# Substitutions in a minibinder against ADP-ribose pyrophosphatase

The target was ADP-ribose pyrophosphatase from *Piscirickettsia salmonis*.

Target sequence: MPLVYDPHEKLVVLLEQFRAGAINDTQTPWLFEIIAGLIEAGENNENVARREIHEEAGLTNIKNLHLIQSFYTSPGSSSEHVYLFAATAKLKGQTKEAIYGLDSEQEDIKRHIISFNDCFKLLQQGAIRNSIAIIAIQWLQQQVYLNRL

Starting minibinder: HESLEGLSPSDRRLVLLEREYERASRRAAAIPDAKEARRRRYDVQKEMWDRVFASGYSPEQRQRFYALQQELGKRYRRQVLANAAARKAAAQ

Predicted complex (target, then binder):
């Protein structure tokens, strides 16, 4: 699952999707997330991440792809395991909002390209309500704070 | 169409919202440009759920609305594929 950002323009990619698990929520079933996908047989994690970035966000020419961390999301109830990647891309000139993700039985995905500051405001306001997305955005915020980008 | 007679006020509002959603979904599927149709479909779905959350429906009513969304997704996909095939045939 790659977090894609532009360190020079200070832009980051988020997805917005309908999630049936949130239909009885108090706010919205439309969650902000990062790019995700399944590992296919014979693929390594980096190739999967590059394919997912293209398929779900329409982006190519990914640089500095590296593993942040791997973890289980809810090991008491699910075997779901995540490989969280960081990746950089040139996001200047890209459309800020576009709809992607059609192939499977998934609903349409809105891709957002937003500033770091706006992304961190969403986090502060509690608008990021997916645990994987929270971890990824907090990692980015730490890199900015420590001047590591 | 489901009759409105004998329905509670909230059930009546839900049926009317479902009818709006069906019409809006059908109109989105009829848009010739695939990119525009996809954006319209997304916007319709989001507007409908915003209204569901604003109206305070029960969990059972929300589950019913989700079931409609799933059915309309199937109809949308069938209609878009049918429209694309018709355009391809007409261009030959």
């Amino acid at each position: 699952m790659p977090l894609v950002y532009d360190p020079h323009e200070k832009l980051v990619v988020l997805l917005e999707q309908f999630r049936a698990g949130a239909i009885n929520d108090t706010q919205t079933p439309w969650l902000f997330e990062i790019i995700a996908g399944l590992i296919e047989a014979g693929e390594n994690n980096e190739n999967v991440a590059r394919r997912e970035i293209h398929e779900e966000a329409g982006l190519t020419n990914i640089k500095n792809l590296h593993l942040i961390q791997s973890f289980y999301t809810s090991p008491g109830s699910s075997s779901e395991h995540v490989y969280l990647f960081a990746a950089t891309a040139k996001l200047k000139g890209q459309t800020k909002e576009a709809i992607y993700g059609l192939d499977s039985e998934q609903e349409d995905i809105k891709r957002h390209i937003i500033s770091f500051n706006d992304c961190f405001k969403l986090l502060q306001q509690g608008a990021i309500r997916n645990s994987i997305a929270i971890i990824a955005i907090q990692w980015l915020q730490q890199q900015v704070y420590l001047n590591r980008l | 169409h489901e009759s409105l007679e004998g329905l509670s006020p909230s059930d009546r509002r839900l049926v009317l919202l479902e009818r709006e959603y069906e019409r809006a979904s059908r109109r989105a599927a009829a848009i010739p440009d695939a990119k525009e149709a996809r954006r319209r479909r997304y916007d319709v779905q989001k507007e409908m759920w915003d209204r569901v959350f604003a109206s305070g429906y029960s969990p059972e009513q929300r589950q019913r609305f989700y079931a409609l969304q799933q059915e309309l997704g199937k109809r949308y996909r069938r209609q878009v594929l049918a429209n694309a095939a018709a355009r391809k045939a007409a261009a030959q």

Every structure and binding outcome described here was predicted by computation, not measured.

## Round 1

D43S changed a helix 2 residue without steady target contact, while R62I replaced a helix 3 arginine hydrogen-bonded to the backbone of target Ile23 and Asp25. The variant was expected to be a weaker binder than the starting design, which remained the reference. Ile62 only packed against Ile23, and the missing hydrogen bonds plausibly contributed.

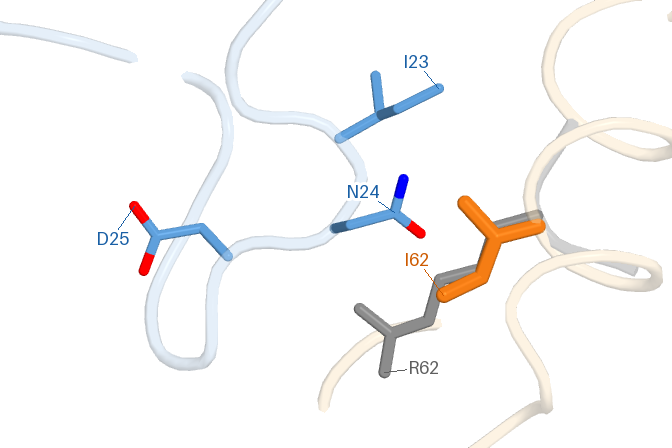
R62I beside target Ile23, Asn24 and Asp25, with the old side chain gray, the new one orange and target residues blue. Each close-up shows one of several predicted models, with close polar atoms joined by dashes; the discussion ignores those that don't recur across predictions.

## Round 2

R41Y, D43E and K46E altered helix 2, where Arg41 and Lys46 formed salt bridges with target Asp108 and Glu16, respectively. The predicted effect was strongly negative, and no reliable binding mode emerged. Removing both positive partners of these acids, while adding negative charge, probably disfavored association.

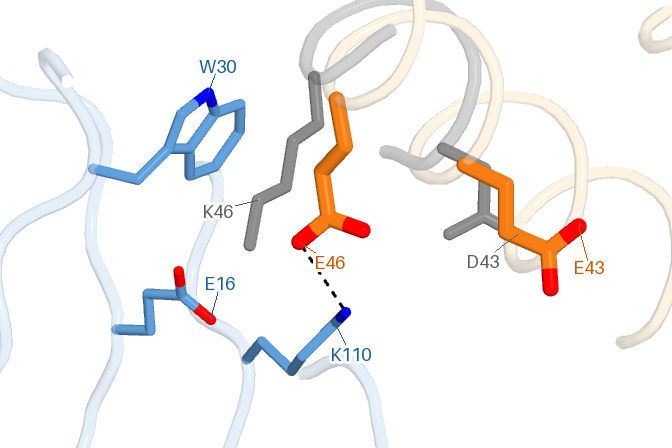
K46E and D43E with target Glu16, Trp30 and Lys110.

## Round 3

R64A and R77Y replaced two helix 3 arginines, the first without lasting contact and the second grazing target Asp103 and Ser104. The pair was predicted to be neutral and was not retained. Tyr77 packed against both residues, apparently without net benefit.

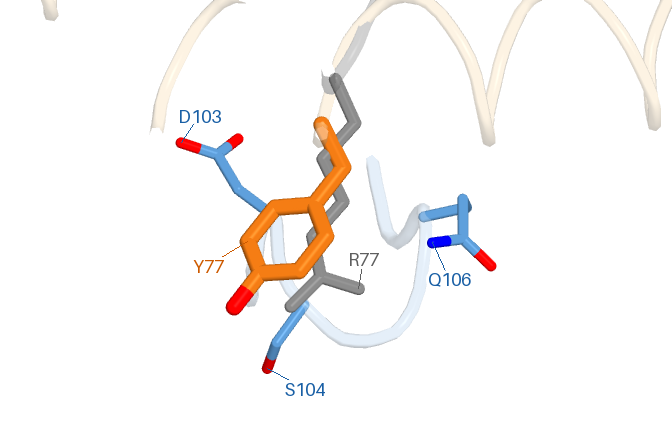
R77Y with target Asp103, Ser104 and Gln106.

## Round 4

R77Y returned alongside R38K, which changed a helix 2 residue resting on target Ile99. The combination was predicted to boost binding and became the reference. Lys38 packed against target Ile99 and Tyr100, hydrogen-bonded to the Gly101 backbone and formed a salt bridge with Asp103. Given round 3, the lysine's fit to this acidic loop was the likelier cause, although Tyr77 may have cooperated.

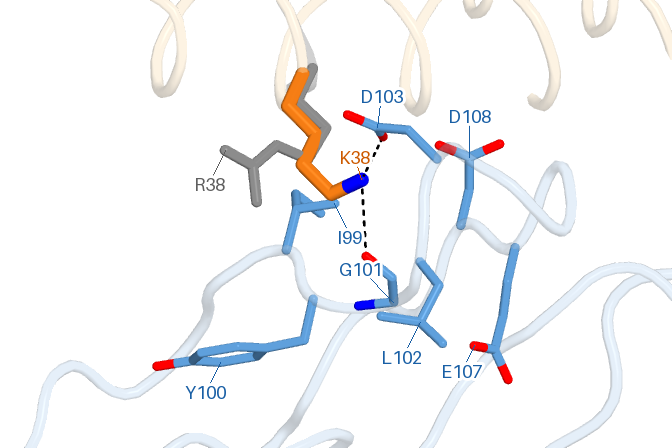
R38K with target Ile99, Tyr100, Gly101 and Asp103.

## Round 5

Y42W and Q45L replaced two helix 2 residues lying against target Trp30; Tyr42 also hydrogen-bonded to target Glu16, and Gln45 to target Asp108. The predicted effect was negligible, leaving the reference unchanged. Both new side chains packed without those bonds, and binder Lys46 lost its salt bridge. Added hydrophobic surface may have offset the polar losses.

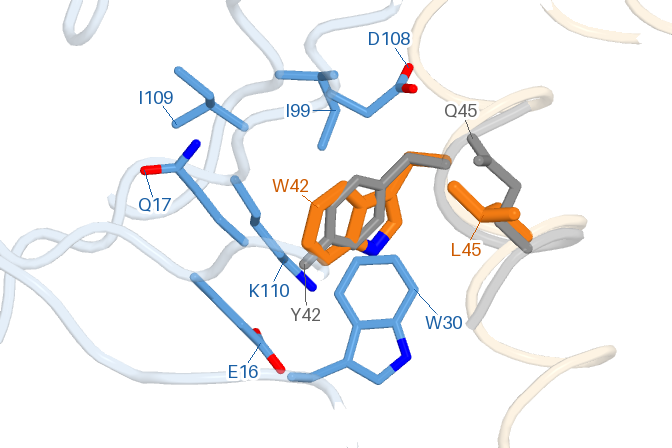
Y42W and Q45L with target Glu16, Trp30 and Asp108.

## Round 6

Q45F, W49Y, R62L and K74R were combined. Gln45 touched target Trp30 and Asp108; Trp49 lay against target Phe18, Ile23, Pro29 and Trp30; Arg62 bonded to the target backbone; and Lys74 brushed target Gln106. The variant underperformed badly in silico. Although Phe45 and Arg74 found packing partners, Tyr49 kept only Phe18 and Pro29, and Leu62 made no hydrogen bonds. A loosened hold around target Ile23 seemed responsible.

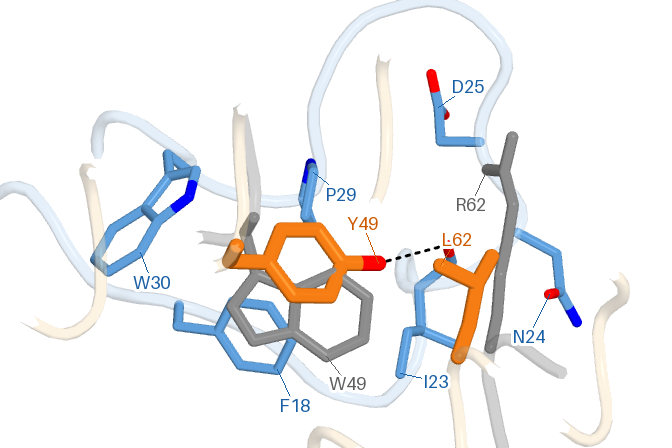
W49Y and R62L with target Phe18, Ile23, Pro29 and Trp30.

## Round 7

R41V, Q45I, F53D and R62H replaced two partners of target Asp108, the phenylalanine covering target Ile23 and Asp25 through Pro29, and the backbone-binding arginine. The set was predicted to be highly deleterious, and the binder could not be placed with confidence. An aspartate would suit this loop poorly, offering little packing surface and facing another acid, but no substitution was isolated.

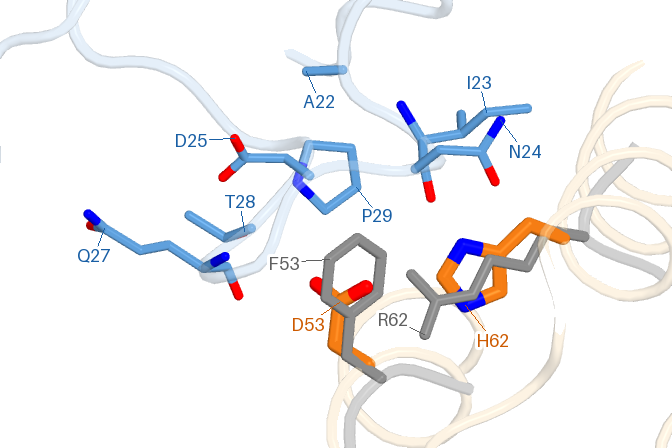
F53D and R62H, superimposed on the reference pose, with target Ile23, Asp25 and Pro29.

## Round 8

R39E, Y42W and K74V came next. Arg39 touched target Ile99 and paired with Glu97, Tyr42 hydrogen-bonded to target Glu16, and Lys74 skimmed target Gln106. Predicted binding was essentially unchanged, and the reference stayed. Glu39 and Trp42 preserved the packing, suggesting that the lost salt bridge and hydrogen bonds were dispensable here.

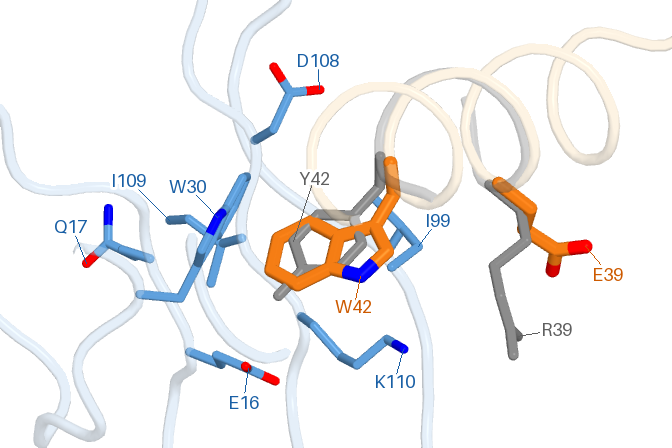
Y42W and R39E with target Glu16, Trp30, Ile99 and Lys110.

## Round 9

K38Y replaced the lysine engaging target Gly101 and Asp103, and Q45V the glutamine bonded to target Asp108. Together they were predicted to diminish binding. Tyr38 made only glancing contacts, while Val45 touched target Trp30 alone. New polar contacts from helix 3 apparently could not compensate.

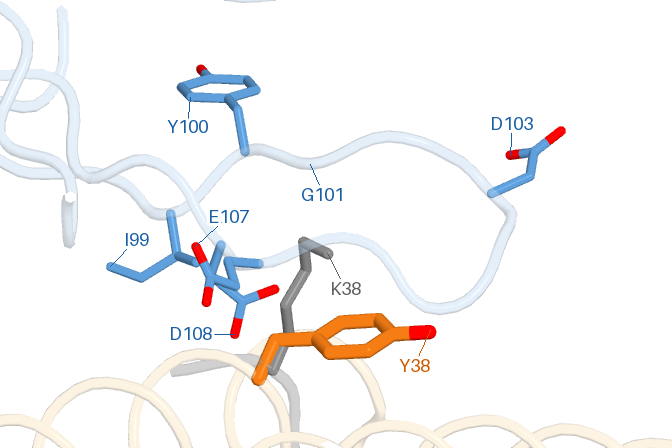
K38Y with target Ile99, Gly101, Asp103 and Asp108.

## Round 10

Y42W and Q45L, at the positions facing target Trp30, were joined by Q69H and K74V in helix 3. Gln69 rested on target Phe18, and Lys74 scarcely reached target Gln106. This variant was expected to be a stronger binder, and all four were carried forward. Trp42 and Leu45 packed as in round 5, His69 stayed on Phe18, and binder Lys38 gained a hydrogen bond to the target Glu107 backbone. The comparison implicated Q69H or K74V, perhaps together with the other pair, though their own contacts did not explain the gain.

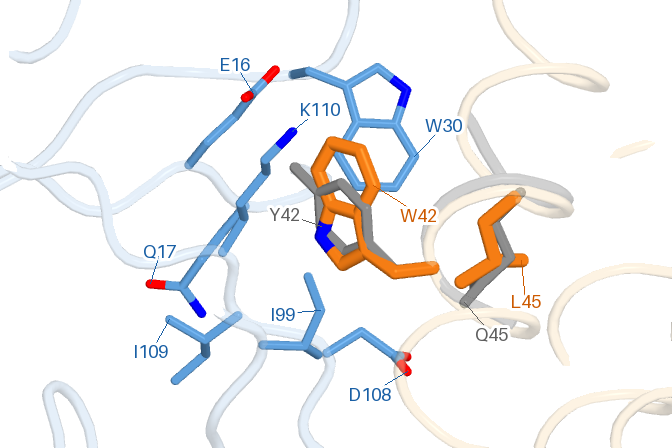
Y42W and Q45L with target Trp30, Ile99, Asp108 and Lys110.

## Round 11

I31R changed a binder loop residue with no persistent contact, and R39E one lying on target Ile99. The predicted effect was sharply negative. Arg31 made no steady contact and Glu39 still touched Ile99, but binder Lys38 lost its bonds to target Gly101 and Asp103. Since R39E had been tolerated in round 8, Arg31 or the changed background may have unsettled this end of helix 2.

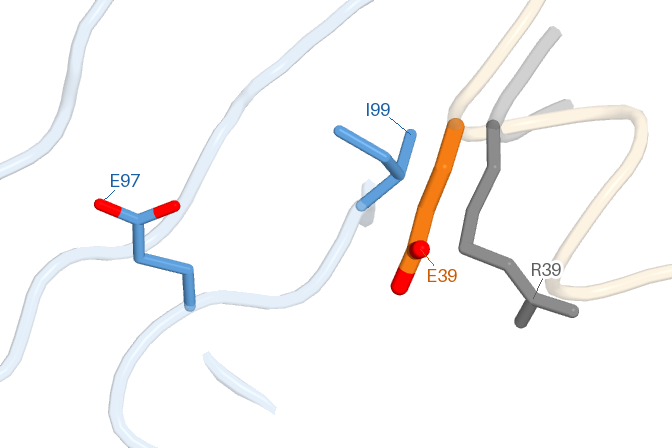
R39E with target Glu97 and Ile99.

## Round 12

R41K, F53H and V74F altered the salt bridge partner of target Asp108, the ring covering the target's Ile23–Pro29 loop, and a marginal neighbor of target Gln106. They were predicted to diminish binding substantially. Lys41 preserved the bridge and Phe74 engaged Gln106, but His53, despite hydrogen-bonding to the Ile23 backbone, packed only on Pro29. Reduced loop coverage was a likely cause, alongside contacts lost by binder Tyr77.

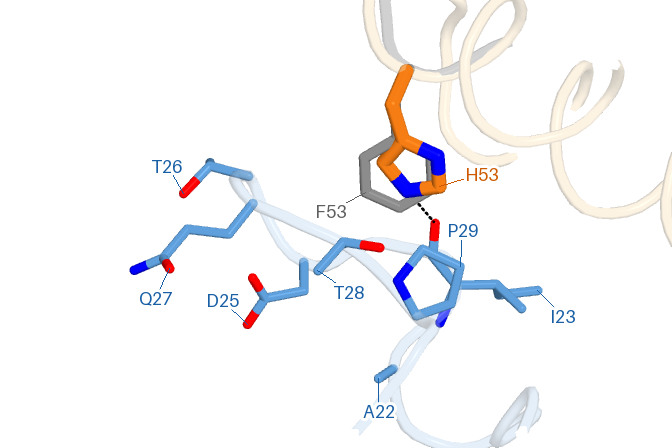
F53H with target Ile23, Asp25, Thr26 and Pro29.

## Round 13

R39M, W42R, L45I and F53E spanned helix 2, replacing residues that packed on target Ile99, Trp30 and the Ile23–Pro29 loop. The variant was expected to be a much weaker binder, with no dependable complex predicted. Exchanging two broadly packed aromatic rings for charged groups probably removed too much hydrophobic surface.

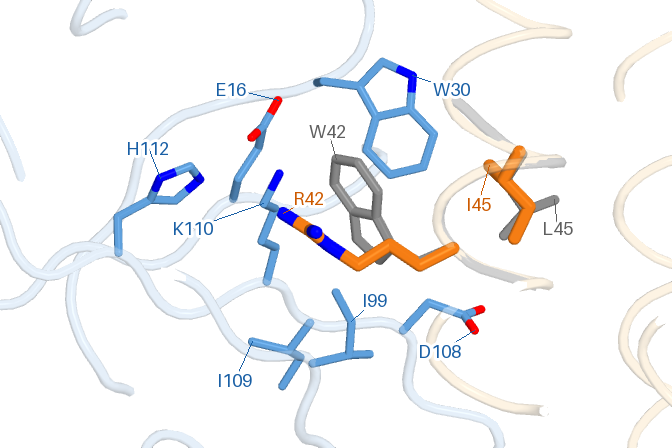
W42R and L45I, superimposed on the reference pose, with target Glu16, Trp30 and Ile99.

## Round 14

E5A, in a binder loop, was combined with Y21F and A28V in helix 1; none of these positions steadily touched the target. The variant outperformed the reference in silico and replaced it. The new residues also stayed off the interface, where packing shifted modestly. Better support for the binding helices was conceivable, but the contacts offered no clear explanation.

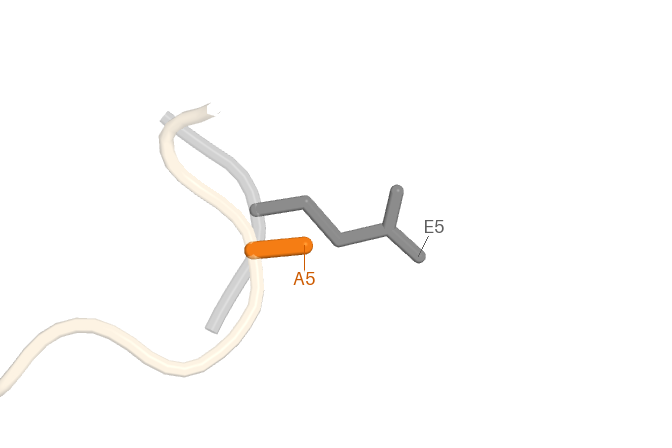
E5A, with no target residue near enough to be drawn.

## Round 15

P59A, R62H, G73L and V80I modified helix 3. Pro59 rested on target Asn24, Arg62 bonded to target Ile23 and Asp25, Gly73 grazed target Gln106, and Val80 met target Asp103. The set was predicted to be strongly deleterious. Ala59 and Ile80 drew away, and His62 retained only the Ile23 bond. Leu73 packed on Gln106, but binder Tyr77 lost its hydrogen bonds to target Glu107 and Asp108, suggesting weakened attachment at both ends of the helix.

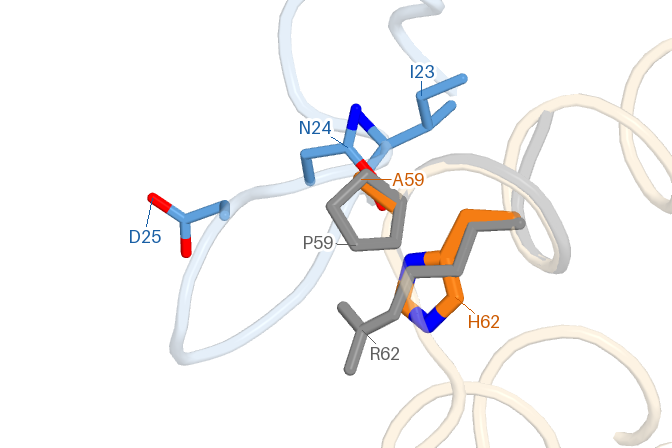
R62H and P59A with target Ile23, Asn24 and Asp25.

## Round 16

R41H, L45I, K46L and F53L replaced the salt bridge partners of target Asp108 and Glu16, a contact with target Trp30, and the loop-covering phenylalanine. The variant fell far short of the reference in silico and yielded no trustworthy pose. Losing both positive charges, as in round 2, may have compounded the loss of the ring.

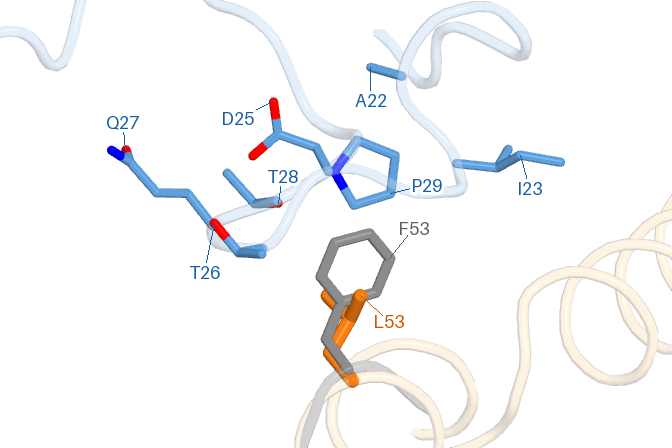
F53L with target Ile23, Asp25, Thr28 and Pro29.

## Round 17

R41Y replaced the arginine paired with target Asp108, while L45Q reverted the leucine packed on target Trp30 and Asp108. The predicted effect was negative. Gln45 regained its hydrogen bond, but Tyr41 hardly reached Asp108, and binder Lys46 lost its bridge to target Glu16. These losses apparently outweighed a new bridge from binder Lys38 to Asp108.

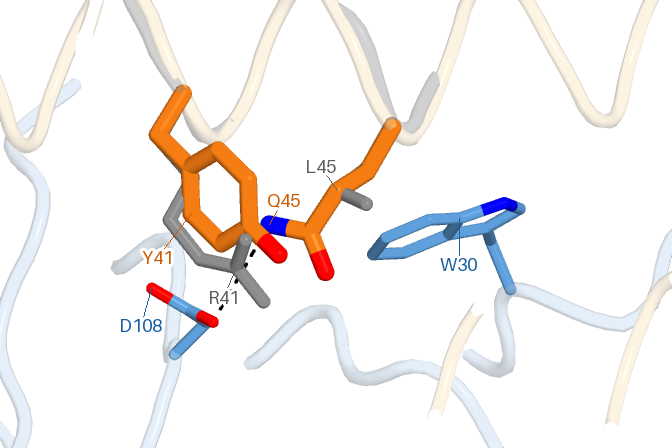
L45Q and R41Y with target Trp30 and Asp108.

## The final design and the target's preferences

The round 14 design was the best overall, with a confidently modelled interface and much stronger predicted binding than the start. It carried E5A, Y21F, A28V, R38K, Y42W, Q45L, Q69H, K74V and R77Y.

Final minibinder: HESLAGLSPSDRRLVLLEREFERASRRVAAIPDAKEAKRRRWDVLKEMWDRVFASGYSPEQRQRFYALHQELGVRYYRQVLANAAARKAAAQ

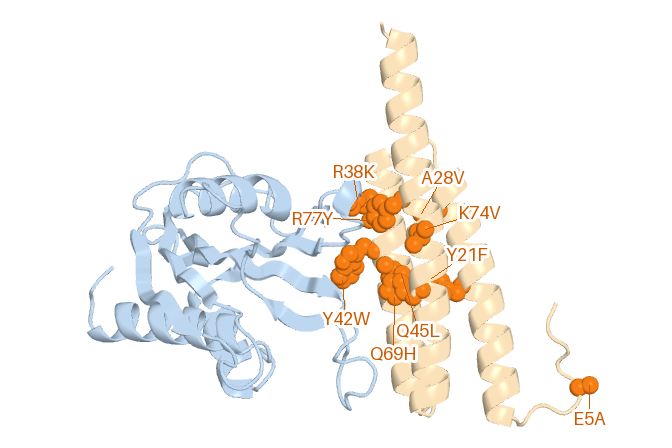
The final complex, with the target pale blue, the binder pale orange and side chains differing from the start as orange spheres.

The predictions favored positive charges facing the target's acids: binder Lys38 at Asp103, Arg41 at Asp108 and Lys46 at Glu16. Between them, an aromatic residue at binder position 42 and leucine or glutamine at 45 suited the surface around target Trp30. The target's Ile23–Pro29 loop favored the broad rings of binder Trp49 and Phe53, with Arg62 bonding to its backbone. Binder Tyr66 and His69 covered target Phe18, and Tyr77 engaged the target's Asp103–Asp108 loop.

Although substitutions were always tested in groups, the predictions argued against removing the positive charges at binder positions 38, 41 and 46, shrinking or charging the rings at 42, 49 and 53, or shortening Arg62. Positions outside the interface also deserved care, since changes there accompanied both predicted gains and losses.